Q: The target is a bacterial DUF5615 domain-containing protein, possibly a single domain of it: MKIKLDENLPVSLAVALRQLGHDTDTVADENLCGCPDDAVWQGAQGEGRFLVTQDLDFSDARRFTPGTHAGILLLRLKEPGMTALEGHVLRLFRNEPVETWSGRLVIATDLKLRLR

The starting binder is a nanobody: QVQLQESGGGLVQAGGSLRLSCAKSGRTIDYAAIGWFRQAPGKEREFVAAISRSGDWTNYADSVKGRFTILRDKGMNTAYLQMNSLEPEDTAVYYCAAIQFYIRRGIQEFFWGQGTQVTVSS

A model of the two together, with the target as the first chain:
């Protein structure tokens, strides 16, 4: 799976996802070129990258028509430390059918997943 | 301004096939995906299929999976919708759209074509 990690996620998560066989890119790498945020996200969608983020601006599913994007994982942990974020995402990628999440907004809390 | 023109619609018997084309012309804009939507009389416009600009992902509505295929031509900025095993419930006006993402502003923006009628008779 092609993945784009938002800037607020641990750098070690990118390494771990690559070790699981995912083509993983980060917003931090894109920021080295000084690109505007919208251009970075439109570029990631154009490349077919599944987005992993904590940004609540993605929480309104009505703004992202199902099927029209590469998929979005929104993490909503109660205590989102770097270790908790990495552990949670890796658990999801090991145990869930993440390849079926294209075009879906997936909201992950500490205890639940909701697909929109 | 980008302009989209659908073609390839028409009347076909159930079980038949059609190929729709969506040609993009006018001012060049950056976009992330091209999609197909349809609207039957008295219903809301619904998603059918989409393909990323790179072609690396495709998505289909459950109702068309296995029957419809979205394709693109890199050199011509044209997307196609191959529709096989057509059923009367596929009767609708089919629209293509170029899709842009302004994600930090929470906006997808759609540039719509005029639509092409597909009618499937039993």
């Amino acid at each position: 799976m092609k993945i784009k990690l938002d800037e607020n996620l641990p750098v070690s998560l990118a390494v771990a996802l690559r070790q699981l066989g995912h083509d993983t890119d980060t917003v931090a790498d894109e920021n080295l070129c000084g690109c505007p945020d919208d251009a970075v996200w439109q570029g990631a969608q154009g490349e077919g990258r599944f987005l992993v983020t904590q940004d609540l601006d993605f929480s309104d599913a009505r703004r992202f028509t199902p099927g029209t994007h590469a998929g979005i994982l929104l993490l909503r942990l109660k205590e989102p430390g770097m270790t908790a974020l990495e552990g949670h995402v890796l658990r999801l990628f090991r145990n869930e059918p993440v390849e079926t999440w294209s075009g879906r907004l997936v909201i992950a809390t500490d205890l639940k997943l909701r697909l929109r | 301004q980008v302009q989209l023109q659908e073609s390839g619609g028409g009347l076909v018997q159930a079980g038949g096939s059609l190929r729709l084309s969506c040609a993009k012309s006018g001012r060049t804009i950056d976009y992330a995906a091209i999609g197909w939507f349809r609207q039957a009389p008295g219903k809301e416009r619904e998603f059918v299929a989409a393909i990323s600009r790179s072609g690396d992902w495709t998505n289909y509505a459950d109702s068309v999976k296995g029957r419809f295929t979205i394709l693109r031509d890199k050199g011509m900025n044209t997307a196609y919708l191959q529709m096989n095993s057509l059923e009367p419930e596929d009767t609708a006006v089919y629209y293509c759209a170029a899709i842009q993402f302004y994600i930090r502003r929470g906006i997808q923006e759609f540039f719509w074509g005029q639509g092409t009628q597909v009618t499937v008779s039993s």

Where on the target does it sit?

A: With both chains numbered sequentially, not by an antibody scheme, it covers the target's helical residues from D37 to E47, the aromatic F58, and a loop from F64 to A70. Every structure and binding effect here is computed, not measured. Each variant is compared with the baseline, the best design so far, and mutations are always in the binder.

Q: What does F101Y/Q108K do?

A: In CDR3, F101 lies against target Q45 and H69, while Q108 touches target F64 and hydrogen-bonds to T65 and T68. The calculation disfavors the variant and cannot place it reliably. The added hydroxyl or positive charge may fit poorly, but their effects cannot be separated.

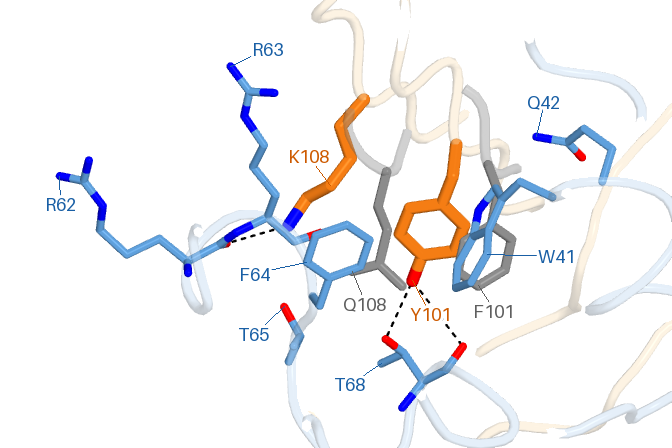
F101Y/Q108K near target Q42, F64, T65 and T68, with old side chains gray, new ones orange and target residues blue. Only one of the repeated predictions is pictured each time, with dashes for its possible hydrogen bonds; the text counts only contacts that most of the models share.

Q: And Y31S/S52R?

A: Y31 in CDR1 grazes target Q42, and S52 in CDR2 grazes target Q45 and G46. This pair is disfavored too, with no dependable pose. Arginine may be too large for serine's place, though losing the tyrosine could also matter.

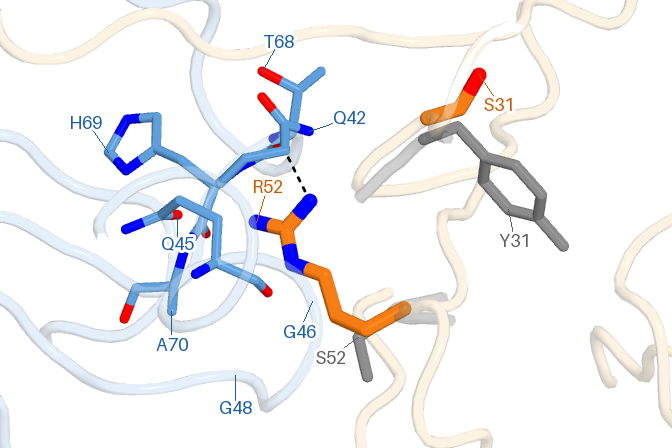
Y31S/S52R near target Q42, Q45 and G46.

Q: What about A32L alone?

A: A32 in CDR1 rests against target Q45. Leucine is disfavored, and the binder's placement becomes uncertain. There is probably room for a methyl group against this helix, but not for a branched chain.

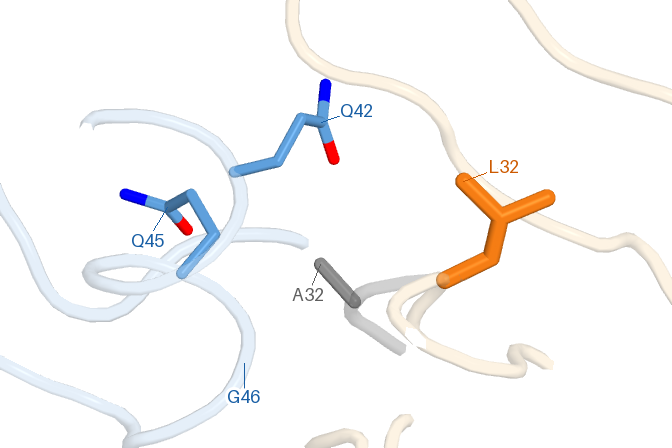
A32L beside target Q42, Q45 and G46.

Q: How does N59G/Y102A/R104H fare?

A: N59 in CDR2 hydrogen-bonds to target G67, H69 and S102. In CDR3, Y102 touches target D38, and R104 forms salt bridges with target D6, D37 and D55. The calculation disfavors the combination. No reliable complex emerges to show which loss matters.

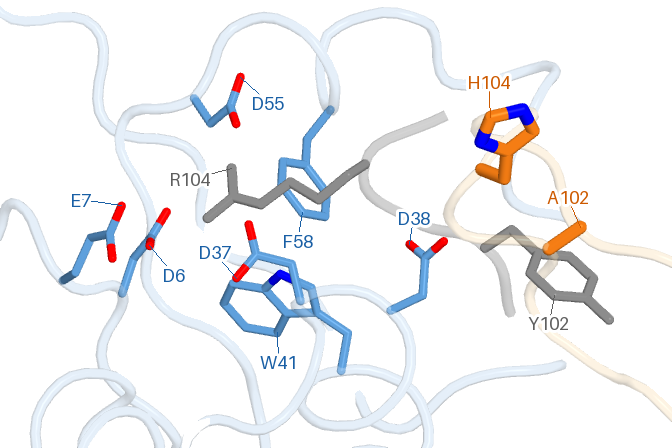
Y102A/R104H, overlaid on the baseline pose, near target D6, D37, D38 and D55.

Q: And R104T by itself?

A: Besides making those three salt bridges, R104 leans on target W41. The mutation is favored and becomes the baseline. T104 only brushes target D38, but binder F101 now reaches target W41, and binder R53 and W57 gain hydrogen bonds to target G46 and S102, respectively. Binder N59 loses its bonds to target H69 and S102. Removing a long side chain may let the loops settle better, and salt bridges do not always repay the cost of stripping water from their charges.

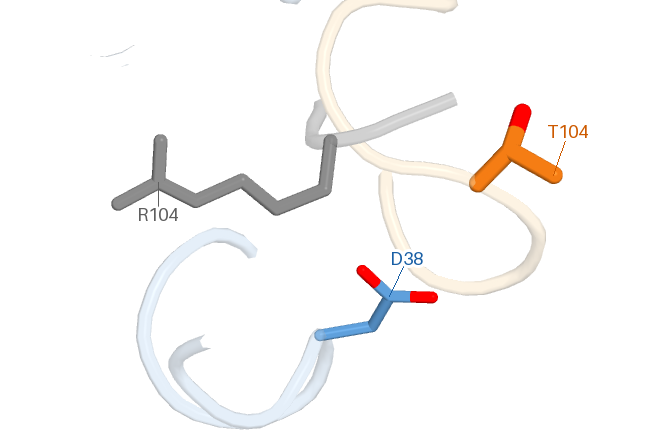
R104T beside target D38, with the old binder overlaid on the new pose.

Q: What happens with D30H?

A: D30 in CDR1 hydrogen-bonds to target Q42 through both backbone and side chain. The calculation disfavors histidine. Only the backbone bond survives, and binder F101 loses contact with target W41 and Q42. Aspartate may be the better partner for the glutamine's amide.

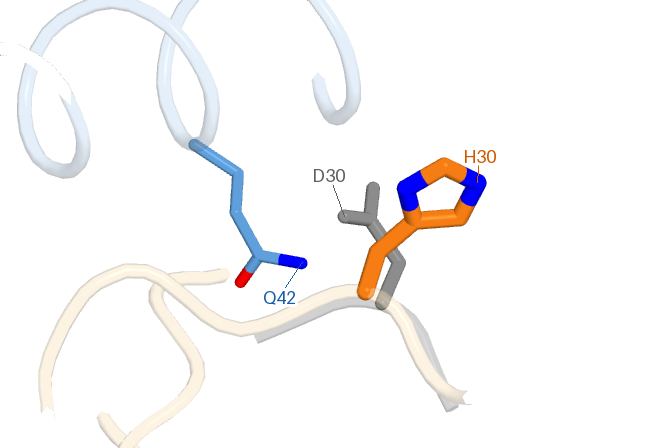
D30H beside target Q42.

Q: And A50V/R53Y/R105Y?

A: In CDR2, A50 skims target G67 and T68, and R53 bonds backbone to backbone with target G46. R105 in CDR3 touches target P36 and F58, bonds to D38 and forms a salt bridge with D55. The variant is disfavored. V50 meets target T68 and Y53 keeps the backbone bond, but Y105 trades arginine's contacts for a backbone bond to target R63. That trade is a plausible cause, though not isolated here.

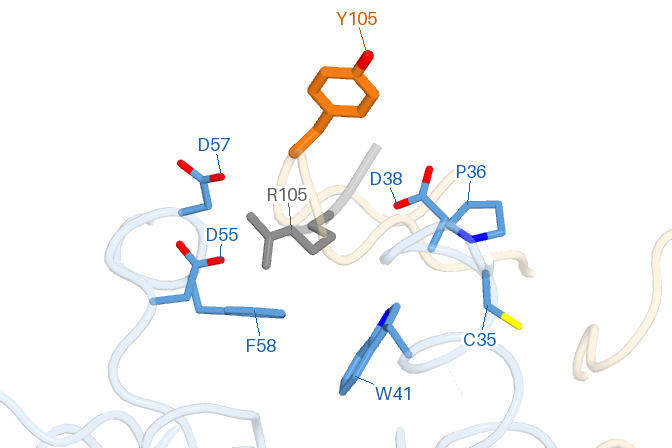
R105Y near target P36, D38, D55 and F58.

Q: How about D30T?

A: This again replaces the aspartate that bonds twice to target Q42. Threonine is disfavored by the calculation. It touches that glutamine and keeps the backbone bond but, like histidine, lacks the side-chain bond, which suggests that bond helps this baseline.

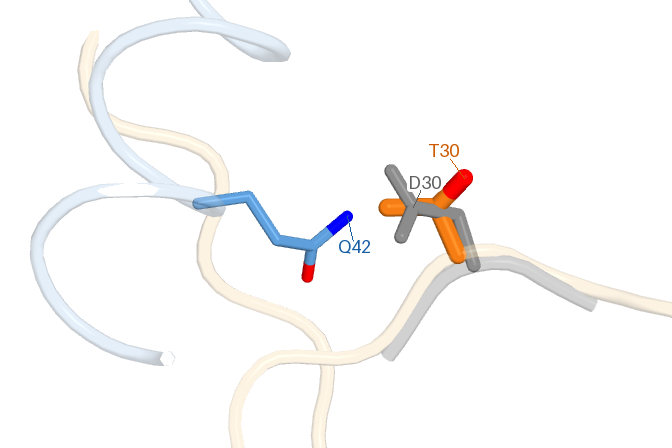
D30T beside target Q42.

Q: What comes of A32D/R105S?

A: A32 sits on target Q45, while R105 reaches target P36, D38, D55 and F58. The calculation disfavors the pair. D32 still touches target Q45, S105 makes just a backbone bond to target R63, and binder D30 loses its bonds to target Q42. Either a charge in a tight space or the missing arginine could be responsible.

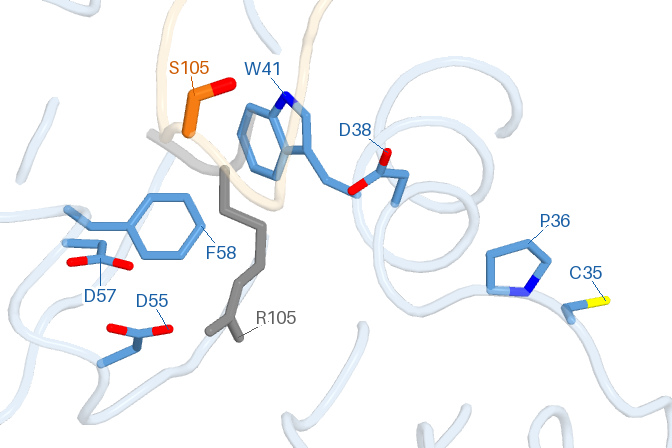
R105S near target C35, P36, D55 and F58.

Q: And R105S alone?

A: The same arginine contacts are at stake, with A32 left intact. This variant is also disfavored. S105 again bonds to target R63, while binder R53, W57 and F101 lose the contacts gained with R104T. In this baseline, arginine seems to help hold the wider arrangement.

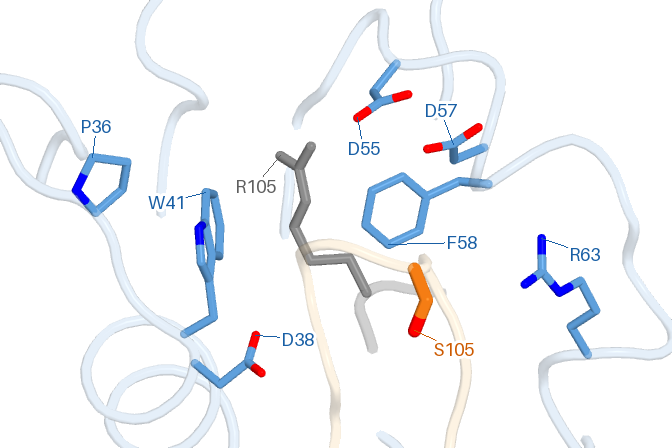
R105S near target D38, D55, F58 and R63.

Q: What does A33I/Q108E do?

A: A33 in CDR1 has no lasting target contact, and Q108 lies on target F64, bonding to T68 and the backbone of T65. Favored by the calculation, the pair joins R104T in the baseline. I33 grazes target Q45 and T68, while E108 keeps glutamine's contacts and adds a bond to the side chain of target T65. Binder S54 gains a bond to target E47, although R105 loses its salt bridge and D30 its side-chain bond. A carboxylate accepts hydrogen bonds well from threonines, which may help, but neither mutation can claim the credit alone.

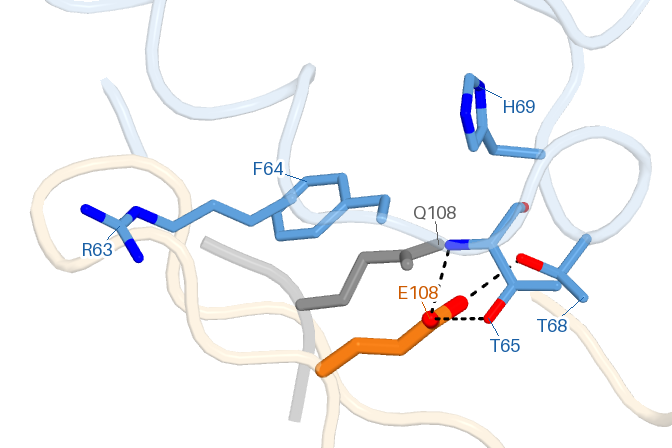
Q108E near target F64, T65 and T68.

Q: And F101L/R105K/E108F?

A: F101 now nestles among target W41, F64 and H69, R105 only brushes target D60, and E108 bonds to the two target threonines. The variant is disfavored. L101 shifts to target Q42 and Q45, K105 bonds through its backbone to target R63, and F108 lies on the target loop without hydrogen bonds. Losing aromatic packing at 101 or polar bonds at 108 could explain it.

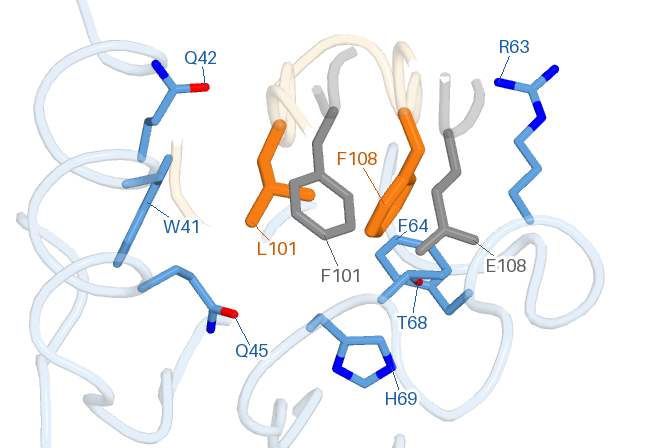
F101L/E108F near target W41, Q45, F64, T68 and H69.

Q: What about Y31D/D56Y?

A: Y31 has no steady partner, while D56 in CDR2 forms a salt bridge with target K2. The calculation strongly disfavors this variant and finds no trustworthy pose. A bulky ring at 56 or a disturbed CDR1 might be the cause.

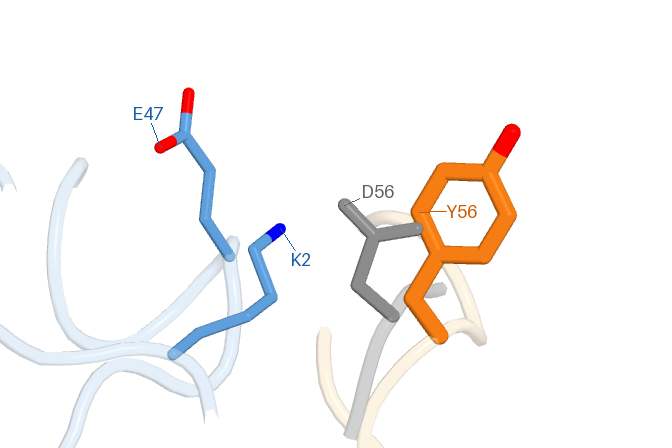
D56Y near target K2 and E47.

Q: And D56Q?

A: This swaps the charged partner of target K2 for a neutral amide. The calculation is essentially indifferent, so the baseline keeps D56. Q56 still touches the lysine without a salt bridge, so losing that bridge alone is unlikely to explain the previous result.

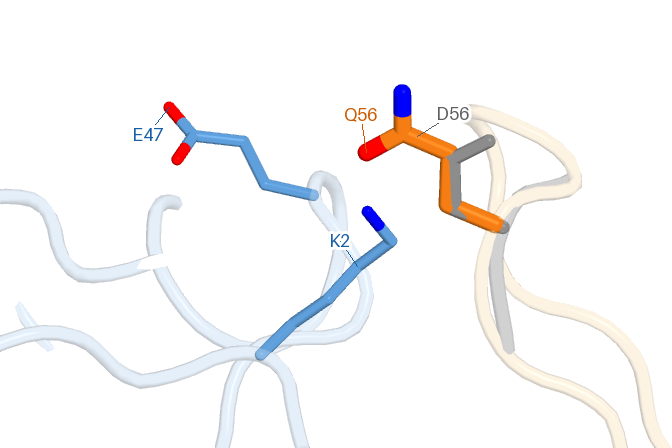
D56Q near target K2 and E47.

Q: How does D30N/Y31P/I33E fare?

A: In this baseline, D30 and Y31 make no steady contact, and I33 lightly touches target Q45 and T68. The variant is strongly disfavored and cannot be placed with confidence. Lost contacts explain little. Proline may distort CDR1, or glutamate may bury an unpaired charge.

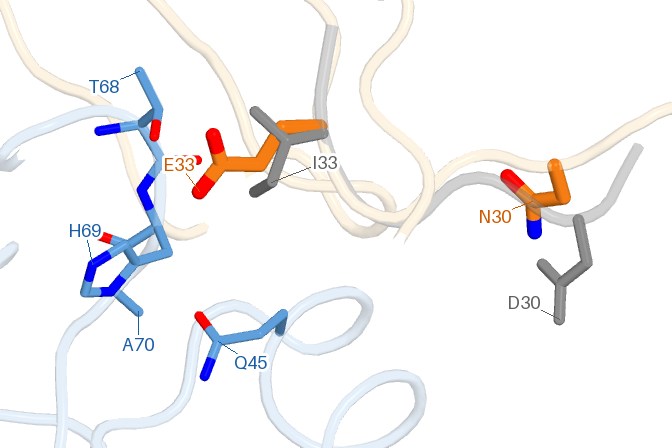
D30N/I33E, overlaid on the baseline pose, with target Q45, T68 and H69.

Q: What happens with N59S/F101W/Y102D?

A: N59 bonds to the backbone of target G67, F101 contacts target W41, F64 and H69, and Y102 skims target D38 and F64. The calculation favors the variant, and all three mutations enter the baseline. S59 keeps the bond and fits against target G67, W101 spans target W41, Q45 and F64, and binder I33 settles onto target Q45. The larger ring may fill the aromatic patch better. D102, however, sits near the like charge of target D38, so it may merely be tolerated.

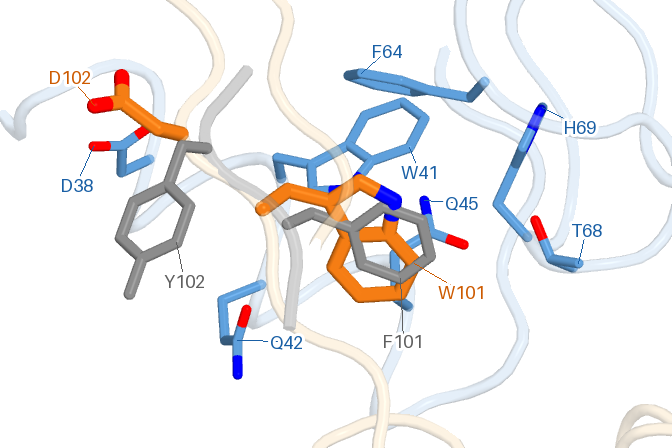
F101W/Y102D near target D38, W41, Q45 and F64.

Q: And I33S/W57V/R105N?

A: I33 rests on target Q45 and H69. W57 in CDR2 covers target G48, G67, H69 and A70 and bonds to target S102, while R105 grazes target D60 and R63. This combination is strongly disfavored, leaving no reliable pose. Shrinking the side chains at 33 and 57 probably removes useful packing, though each mutation's share is unknown.

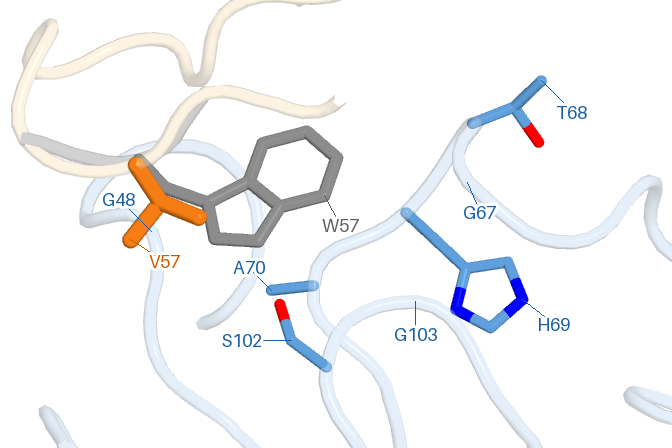
W57V, overlaid on the baseline pose, near target G48, G67, H69, A70 and S102.

Q: What about D56W/I103T/F110H?

A: D56 pairs with target K2. In CDR3, I103 lies against target D37, D38, W41, F58 and F64, and F110 just reaches target T65. The calculation strongly disfavors the variant, and its placement is unresolved. A polar threonine would plausibly suit that aromatic patch poorly, but bulk at 56 or the histidine could also contribute.

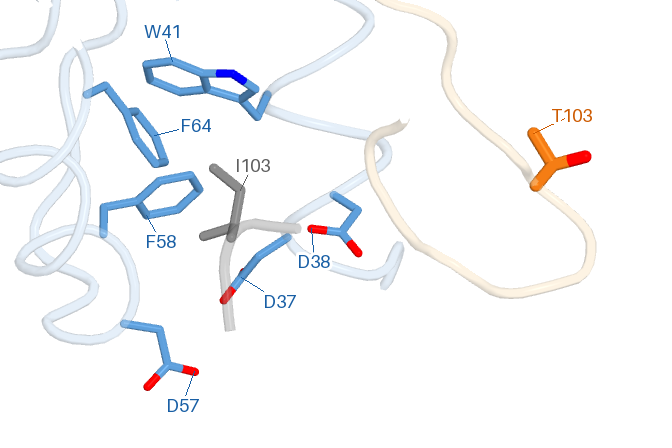
I103T, overlaid on the baseline pose, near target D38, W41, F58 and F64.

Q: Which design comes out best overall?

A: The one carrying A33I/N59S/F101W/Y102D/R104T/Q108E, which is strongly favored over the start and has a confidently predicted interface: QVQLQESGGGLVQAGGSLRLSCAKSGRTIDYAIIGWFRQAPGKEREFVAAISRSGDWTSYADSVKGRFTILRDKGMNTAYLQMNSLEPEDTAVYYCAAIQWDITRGIEEFFWGQGTQVTVSS

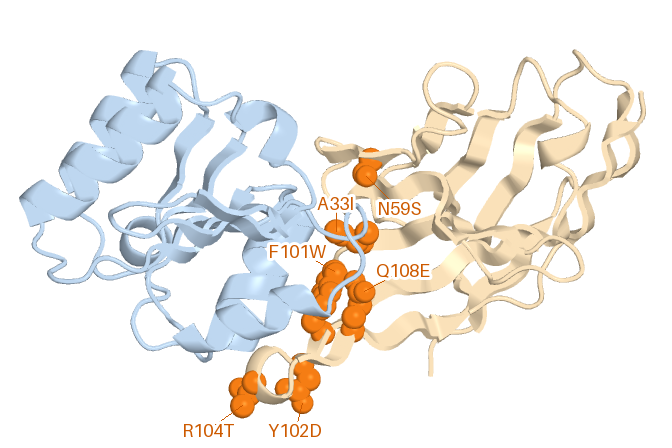
The final complex, with the target pale blue, the binder pale orange and side chains that differ from the start as orange spheres.

Q: So what does this target want from a binder?

A: The predictions favor hydrophobic CDR3 side chains, W101 and I103, on the patch formed by target W41, F58 and F64. Along the target loop, they favor a hydrogen-bond acceptor such as E108 facing T65 and T68, a small polar residue at binder 59, and broad packing from binder W57, supported by F47 and I99. Against the target helix, they favor a small A32 beside a hydrophobic I33, with backbone bonds from binder R53 and S54 to target G46. Several of these preferences rest on combined mutations or contacts alone.

Charge pairing is a less dependable guide. Threonine is favored over a salt-bridging arginine at binder 104, and glutamine does about as well as aspartate at 56, yet arginine is favored over serine at 105. The predictions argue against enlarging A32 and, less certainly, against polar residues at 33 or 103, shrinking 57 or 101, and bulky aromatics at 56.